# Reshaping a helical minibinder against thioredoxin

The starting design was a 92-residue minibinder that laid its second and third helices against thioredoxin.

Target sequence: MYTELTEDTLQNIVNDNEKVVVQYGATWCGNCRIMKPKFKKLAAENEEIPFLYVDAEKLPESRKLATVDNLPTFAIFKNGELVNQVQSNQAESLINLFNELH

Starting binder sequence: DRERRRILKRIALQFIERLIRIADELISRMEGEEGREYVKFLRRNLEKEQRRIEEIDDEDDEEEAEIMLEFFYDAYEALERILRALAEALRQ

In silico complex, binder last:
Amino acid sequence: MYTELTEDTLQNIVNDNEKVVVQYGATWCGNCRIMKPKFKKLAAENEEIPFLYVDAEKLPESRKLATVDNLPTFAIFKNGELVNQVQSNQAESLINLFNELH
Amino acid sequence: DRERRRILKRIALQFIERLIRIADELISRMEGEEGREYVKFLRRNLEKEQRRIEEIDDEDDEEEAEIMLEFFYDAYEALERILRALAEALRQ
Repeated sequence: MYTELTEDTLQNIVNDNEKVVVQYGATWCGNCRIMKPKFKKLAAENEEIPFLYVDAEKLPESRKLATVDNLPTFAIFKNGELVNQVQSNQAESLINLFNELH
Repeated sequence: DRERRRILKRIALQFIERLIRIADELISRMEGEEGREYVKFLRRNLEKEQRRIEEIDDEDDEEEAEIMLEFFYDAYEALERILRALAEALRQ
């Protein structure tokens, strides 16, 4: 299920859900805008897993759950812990990252 | 068409080059570590996007390429407003 996070509560969400997928972005980030439809498509194919878009500038505590040195950064969480992340503009990298949640 | 794509690509690259110059000026003038690291973060992202734009060529799907260039342009208008606001704050 795709959701854009509006409260700085990512820690609570990753603690309350077995699997969580995150795209960190920002409004000024062109590559984030390009990747968002690809992220939404993957979310639609996996509706029982929370897919969250997190603005890394508006939500600083949620940003701290991963290492966000460039945008977009995609991160996967399992049982409250960061499993892996990738900084990529390629849908293949997102899909490969997602497949690690099995 | 290919000529329109090349013009849009050139405009986007000129825009990003200007933003990088503004970011470099801010980095050199800022004394606060947190603020300087924020502008460095923006600059790193601009360099990554610059390379992505440079990779757009005549072989890419024309419609997809134009949509990507429009996304970049819109993002850079927002970023320019942020950088110019920071520069104005430094003058005070």

Binder residues from both helices gathered around the target's W28: F41, L42 and N45 from helix 2, and A75, A78, L79 and I82 from helix 3. Along helix 2, R44, N45 and E49 hydrogen-bonded to the target backbone, while M68, F71 and F72 of helix 3 covered the target helix carrying I34.

All structures and effects on binding described here were computed, and none was measured. Each step was compared with the parent sequence, meaning the best design up to that point.

## 1. Positions 41 and 72

Substituting F to Q at position 41 and F to E at position 72 put the design far behind in the prediction. F41 had nestled among the target's W28, R63 and loop residues D69 to L71, and F72 had covered target G30, N31 and I34. The variant could not be placed reliably. Making both rings polar probably sacrificed hydrophobic burial, and the starting design remained the parent.

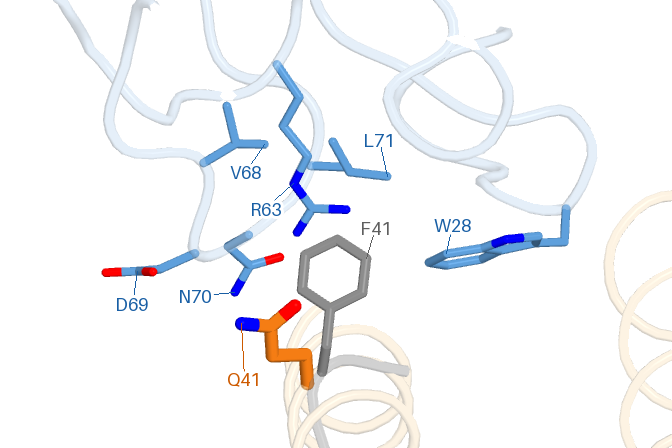
F to Q at position 41, overlaid on the parent's pose, with the old side chain gray, the new one orange, and target W28, R63 and V68 to L71 blue. Throughout, dashed lines are the polar contacts of just the one model drawn; the description keeps to bonds found in a majority of the models.

## 2. Positions 38 and 45

With Y to R at position 38 and N to T at position 45, the design came out ahead in the prediction and became the parent. R38 gave up the tyrosine's contacts with target E57. T45 kept the packing against target W28 and the hydrogen bond to the L71 backbone, and now also leaned on L71. Elsewhere, binder F41 reached target V68, and binder K48 bonded to the backbone of target P72. Threonine's methyl group may have suited this nonpolar spot, though neither substitution was tested alone.

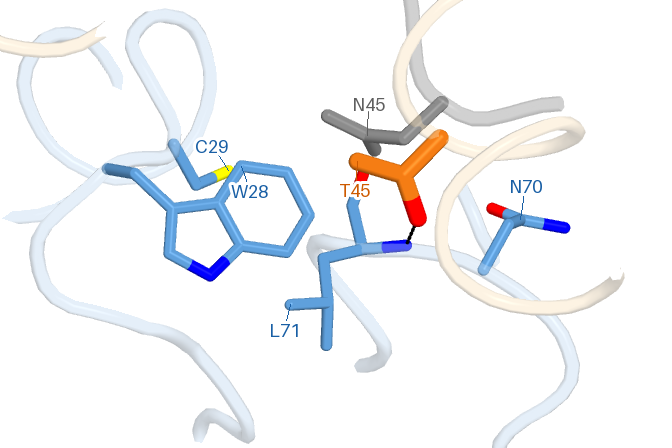
N to T at position 45, beside target W28, C29, N70 and L71.

## 3. Positions 48 and 68

K to Q at position 48, paired with M to R at position 68, fell far behind in the prediction and was dropped. K48 had hydrogen-bonded to target N70 and the backbone of L71 and P72, whereas glutamine merely rested against N70. R68 kept target I34 and bonded to N31 but left G30. Either the lost bonds or a charge beside an isoleucine could have been responsible.

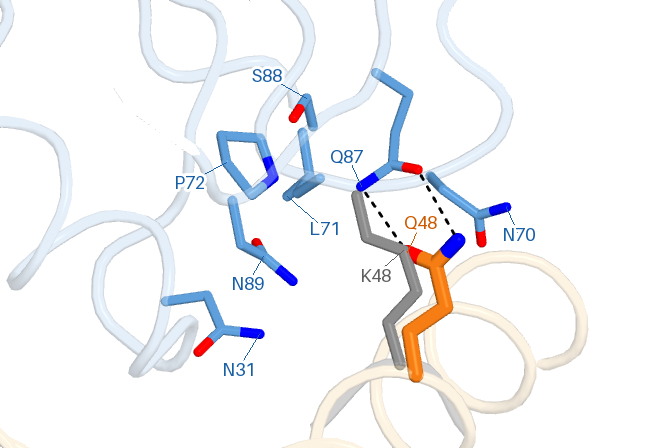
K to Q at position 48, with target N31, N70 to P72 and Q87 to N89.

## 4. Positions 44 and 45

This step combined R to H at position 44 with T to N at position 45, and came out far behind the parent in the prediction. The shorter histidine only grazed target D69 and N70, losing arginine's bond to the D69 backbone. N45 still bonded to target L71 but no longer packed against it, and binder E64 lost its salt bridge to target K38. A looser hold on the loop seemed a likely cause, and R44 and T45 stayed.

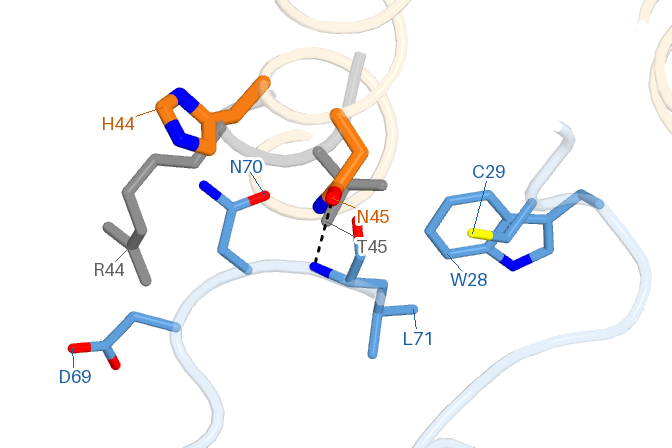
R to H at position 44 and T to N at position 45, near target W28, C29 and D69 to L71.

## 5. Position 49

A single substitution, E to D at position 49, moved ahead in the prediction and was carried forward. Aspartate preserved the hydrogen bonds to target N31 and to the backbone of G30 and N31, at the start of a helix, where exposed amides welcome a carboxylate. Its shorter reach may have drawn helix 2 closer: binder T45 now met target C29, binder L46 met target W28, and the backbone of binder K48 bonded to target N31. The gain came even though K48 released the backbone of target L71 and P72.

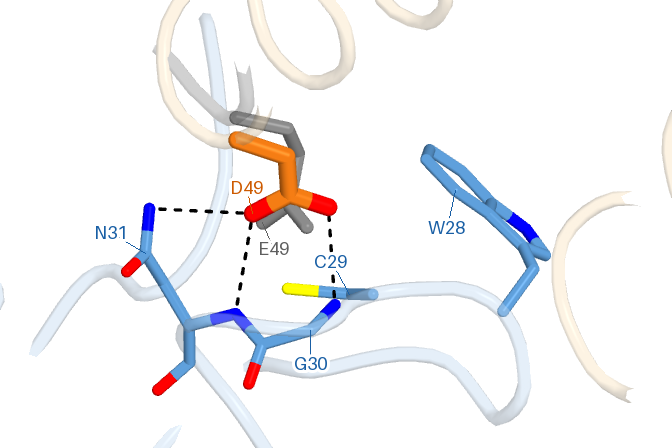
E to D at position 49, facing target W28 to N31.

## 6. Positions 44 and 64

R to M at position 44 and E to D at position 64 left the prediction about level, so the parent stood. Methionine traded the bond to target D69 for packing against N70, while D64 kept both the contact with target I34 and the salt bridge to K38. The arginine's hydrogen bond therefore looked replaceable.

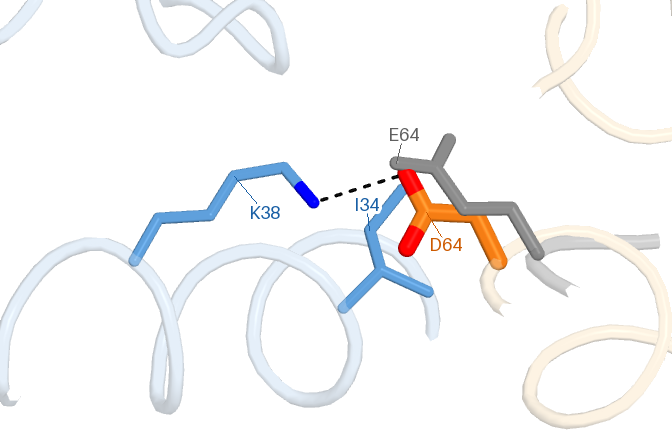
E to D at position 64, beside target I34 and K38.

## 7. Positions 42 and 48

The variant with L to M at position 42 and K to L at position 48 roughly tied with the parent in the prediction and was not kept. M42 still lay against target W28. L48 lost the hydrogen bond to target N70, but packed against N70 and Q87 and retained its backbone bond to N31. In this setting, lysine's charge seemed dispensable.

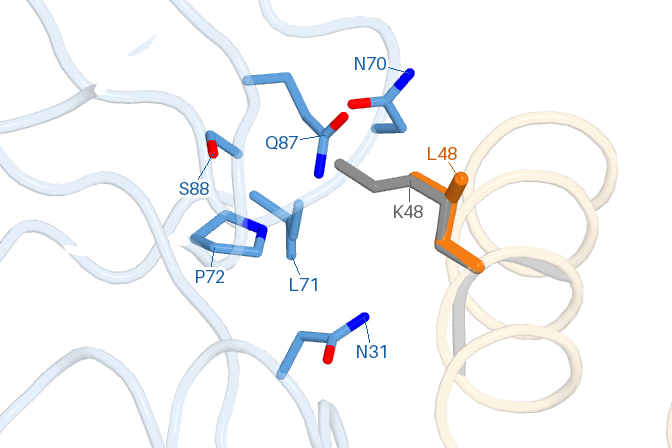
K to L at position 48, among target N31, N70 to P72, Q87 and S88.

## 8. Positions 41 and 42

After F to D at position 41 and L to F at position 42, the design landed far behind in the prediction and was discarded. No dependable pose emerged. Both original residues had touched target W28, and F41 also spanned target R63 and V68 to L71. A small acid near target D69 was plausibly a poor substitute for that ring, although added bulk at position 42 may also have hurt.

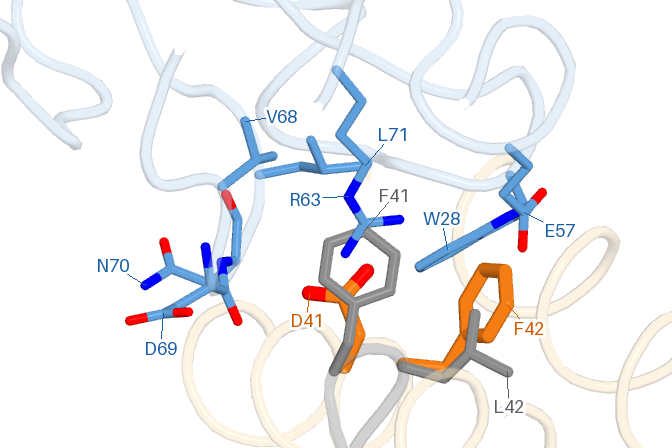
F to D at position 41 and L to F at position 42, overlaid on the parent's pose with target W28, E57, R63 and V68 to L71.

## 9. Position 48

On its own, K to P at position 48 came out far behind in the prediction, and lysine stayed. The hydrogen bonds to target N31 and N70 gave way to glancing contacts, and binder L46 slipped off target W28. Since leucine had been tolerated here, the likely trouble was proline distorting helix 2.

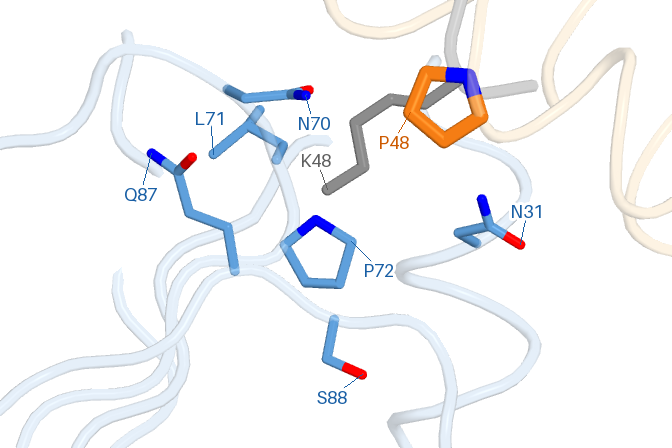
K to P at position 48, with target N31, N70 to P72, Q87 and S88.

## 10. Positions 42 and 49

The prediction placed L to F at position 42 with D to P at position 49 far behind, leaving the parent unchanged. The variant had no trustworthy docking arrangement. Proline could not supply aspartate's bonds to target G30 and N31 and may have bent the helix, while phenylalanine may have crowded target W28.

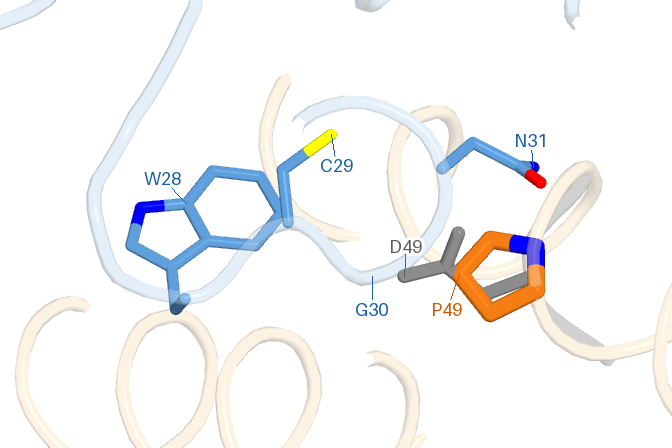
D to P at position 49, overlaid on the parent's pose beside target W28 to N31.

## 11. Positions 52 and 64

R to N at position 52 and E to D at position 64 together finished far behind in the prediction, and neither was retained. The binder's placement became uncertain. D64 had kept the salt bridge to target K38 in step 6, which cast suspicion on position 52 or the combination. Yet R52 had only brushed target N31, I34 and N89, so the contacts did not explain so large a loss.

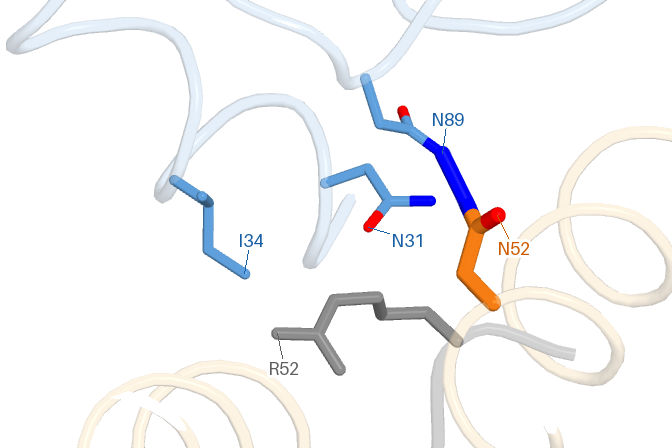
R to N at position 52, near target N31, I34 and N89.

## 12. Positions 72 and 78

F to H at position 72 and A to E at position 78 brought the design out ahead in the prediction, and both entered the parent sequence. Neither position had held a lasting target contact in the preceding parent, and H72 still had none. E78, however, hydrogen-bonded to target T27 and lay along W28. Its longer reach offered the visible explanation, but the histidine's share could not be separated.

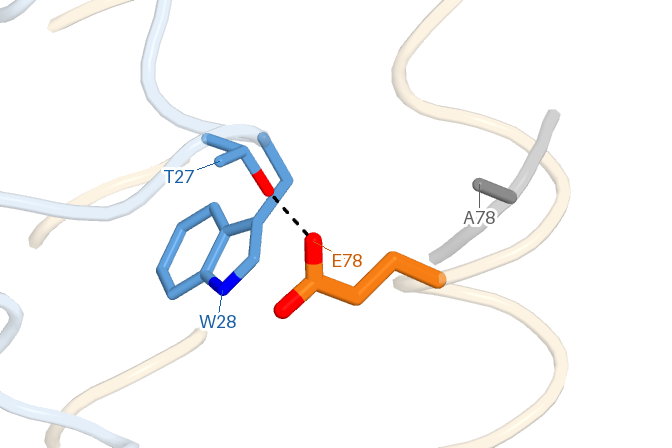
A to E at position 78, beside target T27 and W28.

## 13. Positions 14 and 68

With Q to A at position 14 and M to I at position 68, the variant came out behind in the prediction and was set aside. Position 14, in helix 1, made no stable target contact in either form. I68 kept target G30 and I34 but lost N31, and binder D74 lost its salt bridge to target R33. A branched side chain perhaps followed this surface less well than flexible methionine.

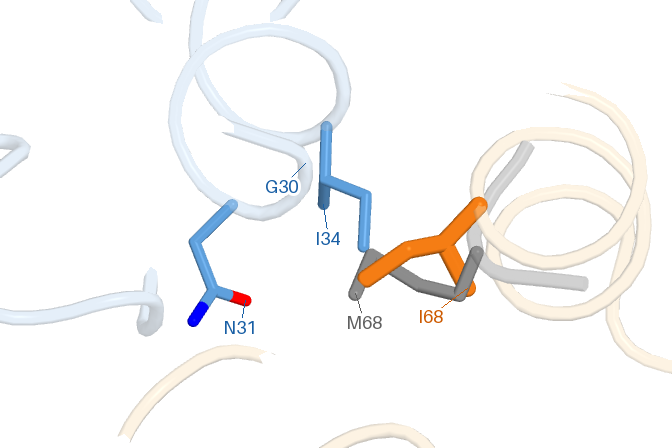
M to I at position 68, against target G30, N31 and I34.

## 14. Position 71

F to L at position 71 fell behind in the prediction, so phenylalanine remained. Its ring had stretched across target W28, G30 and R33, whereas leucine touched only I34. The smaller side chain apparently could not cover the same ground.

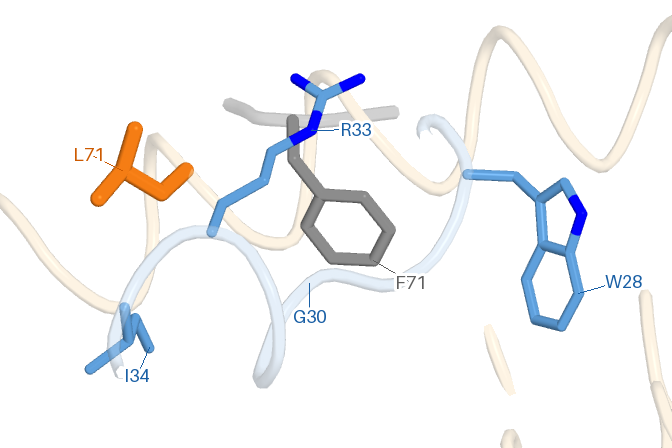
F to L at position 71, with target W28, G30, R33 and I34.

## 15. Positions 52 and 74

Introducing R to Y at position 52 and D to Y at position 74 left the design behind in the prediction, and the parent was kept. Y52 touched target I34 as arginine had, but Y74 offered nothing in place of the salt bridge to target R33. Binder E78 also lost its bond to target T27. These polar losses were a plausible cause, though the pair was not separated.

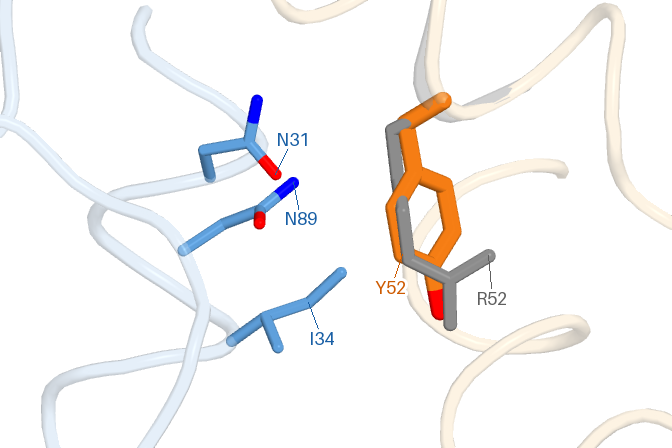
R to Y at position 52, near target N31, I34 and N89.

## 16. Positions 55 and 68

E to A at position 55 with M to F at position 68 ended far behind in the prediction and was not adopted. Position 55 had no persistent target contact before or after. F68 met the same target residues as methionine, G30, N31 and I34, but binder I67 and D74 lost target R33, and binder A75 lost target W28. The rigid ring may have displaced helix 3, although an effect of A55 could not be excluded.

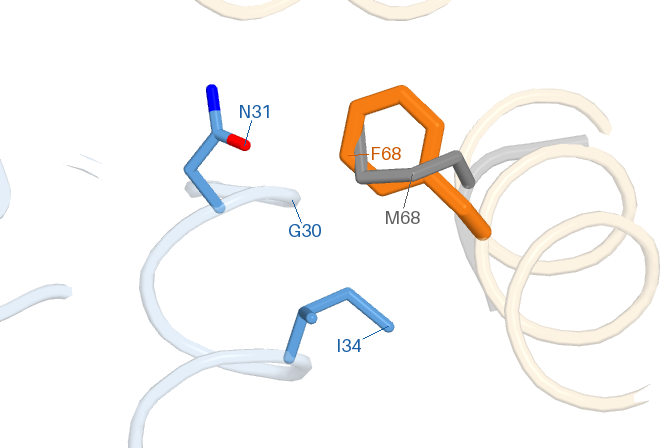
M to F at position 68, against target G30, N31 and I34.

## 17. Position 46

L to M at position 46 came out about even in the prediction, and leucine stayed. Methionine let go of target W28, suggesting that this particular contact contributed little.

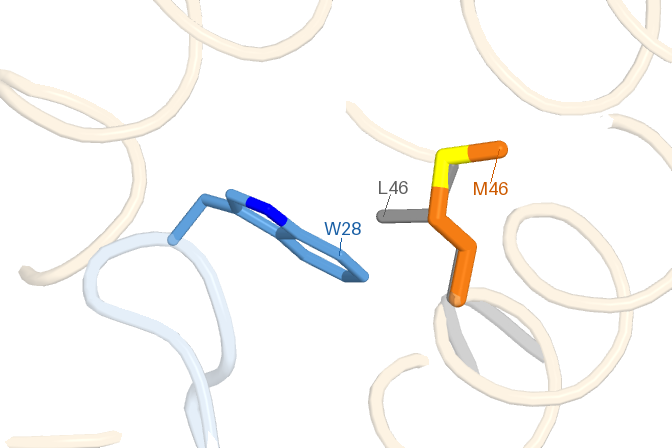
L to M at position 46, beside target W28.

## The resulting design

The best design was the one from step 12, which came out far ahead of the start in the prediction, with a confidently modelled interface. It carried R38, T45, D49, H72 and E78, and in this complex R38 formed a salt bridge with target E57.

Final binder sequence: DRERRRILKRIALQFIERLIRIADELISRMEGEEGRERVKFLRRTLEKDQRRIEEIDDEDDEEEAEIMLEFHYDAYEELERILRALAEALRQ

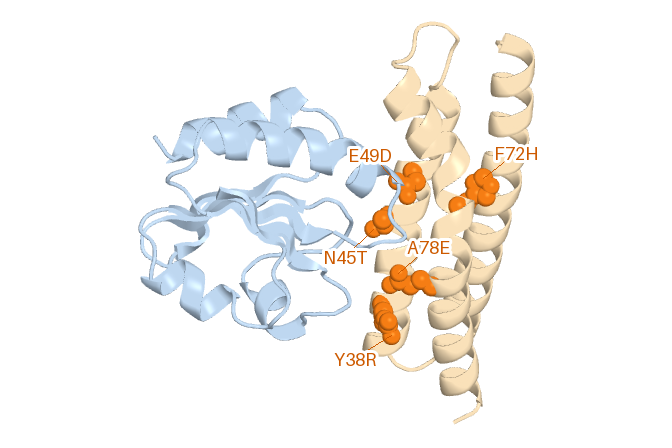
The whole final complex, with the target pale blue, the binder pale orange and the side chains that differ from the start as orange spheres.

## What thioredoxin asked of a binder

The predictions favored nonpolar packing around target W28, edged with hydrogen bonds. On binder helix 2, that meant an aromatic F41, a leucine or methionine at 42, threonine at 45 against target L71, and a short acid at 49 facing the backbone of target G30 and N31. On helix 3, they favored flexible M68 over target I34, aromatic F71, and acids at 64, 74 and 78 opposite target K38, R33 and T27, respectively. Of these preferences, only D49 and F71 were isolated by single substitutions.

Binder positions 44, 46 and 48 tolerated the aliphatic replacements tried. The predictions argued against proline in helix 2 and, on the evidence of paired substitutions, against polar residues at 41, phenylalanine at 42, replacing R52, and charged, branched or aromatic side chains at 68.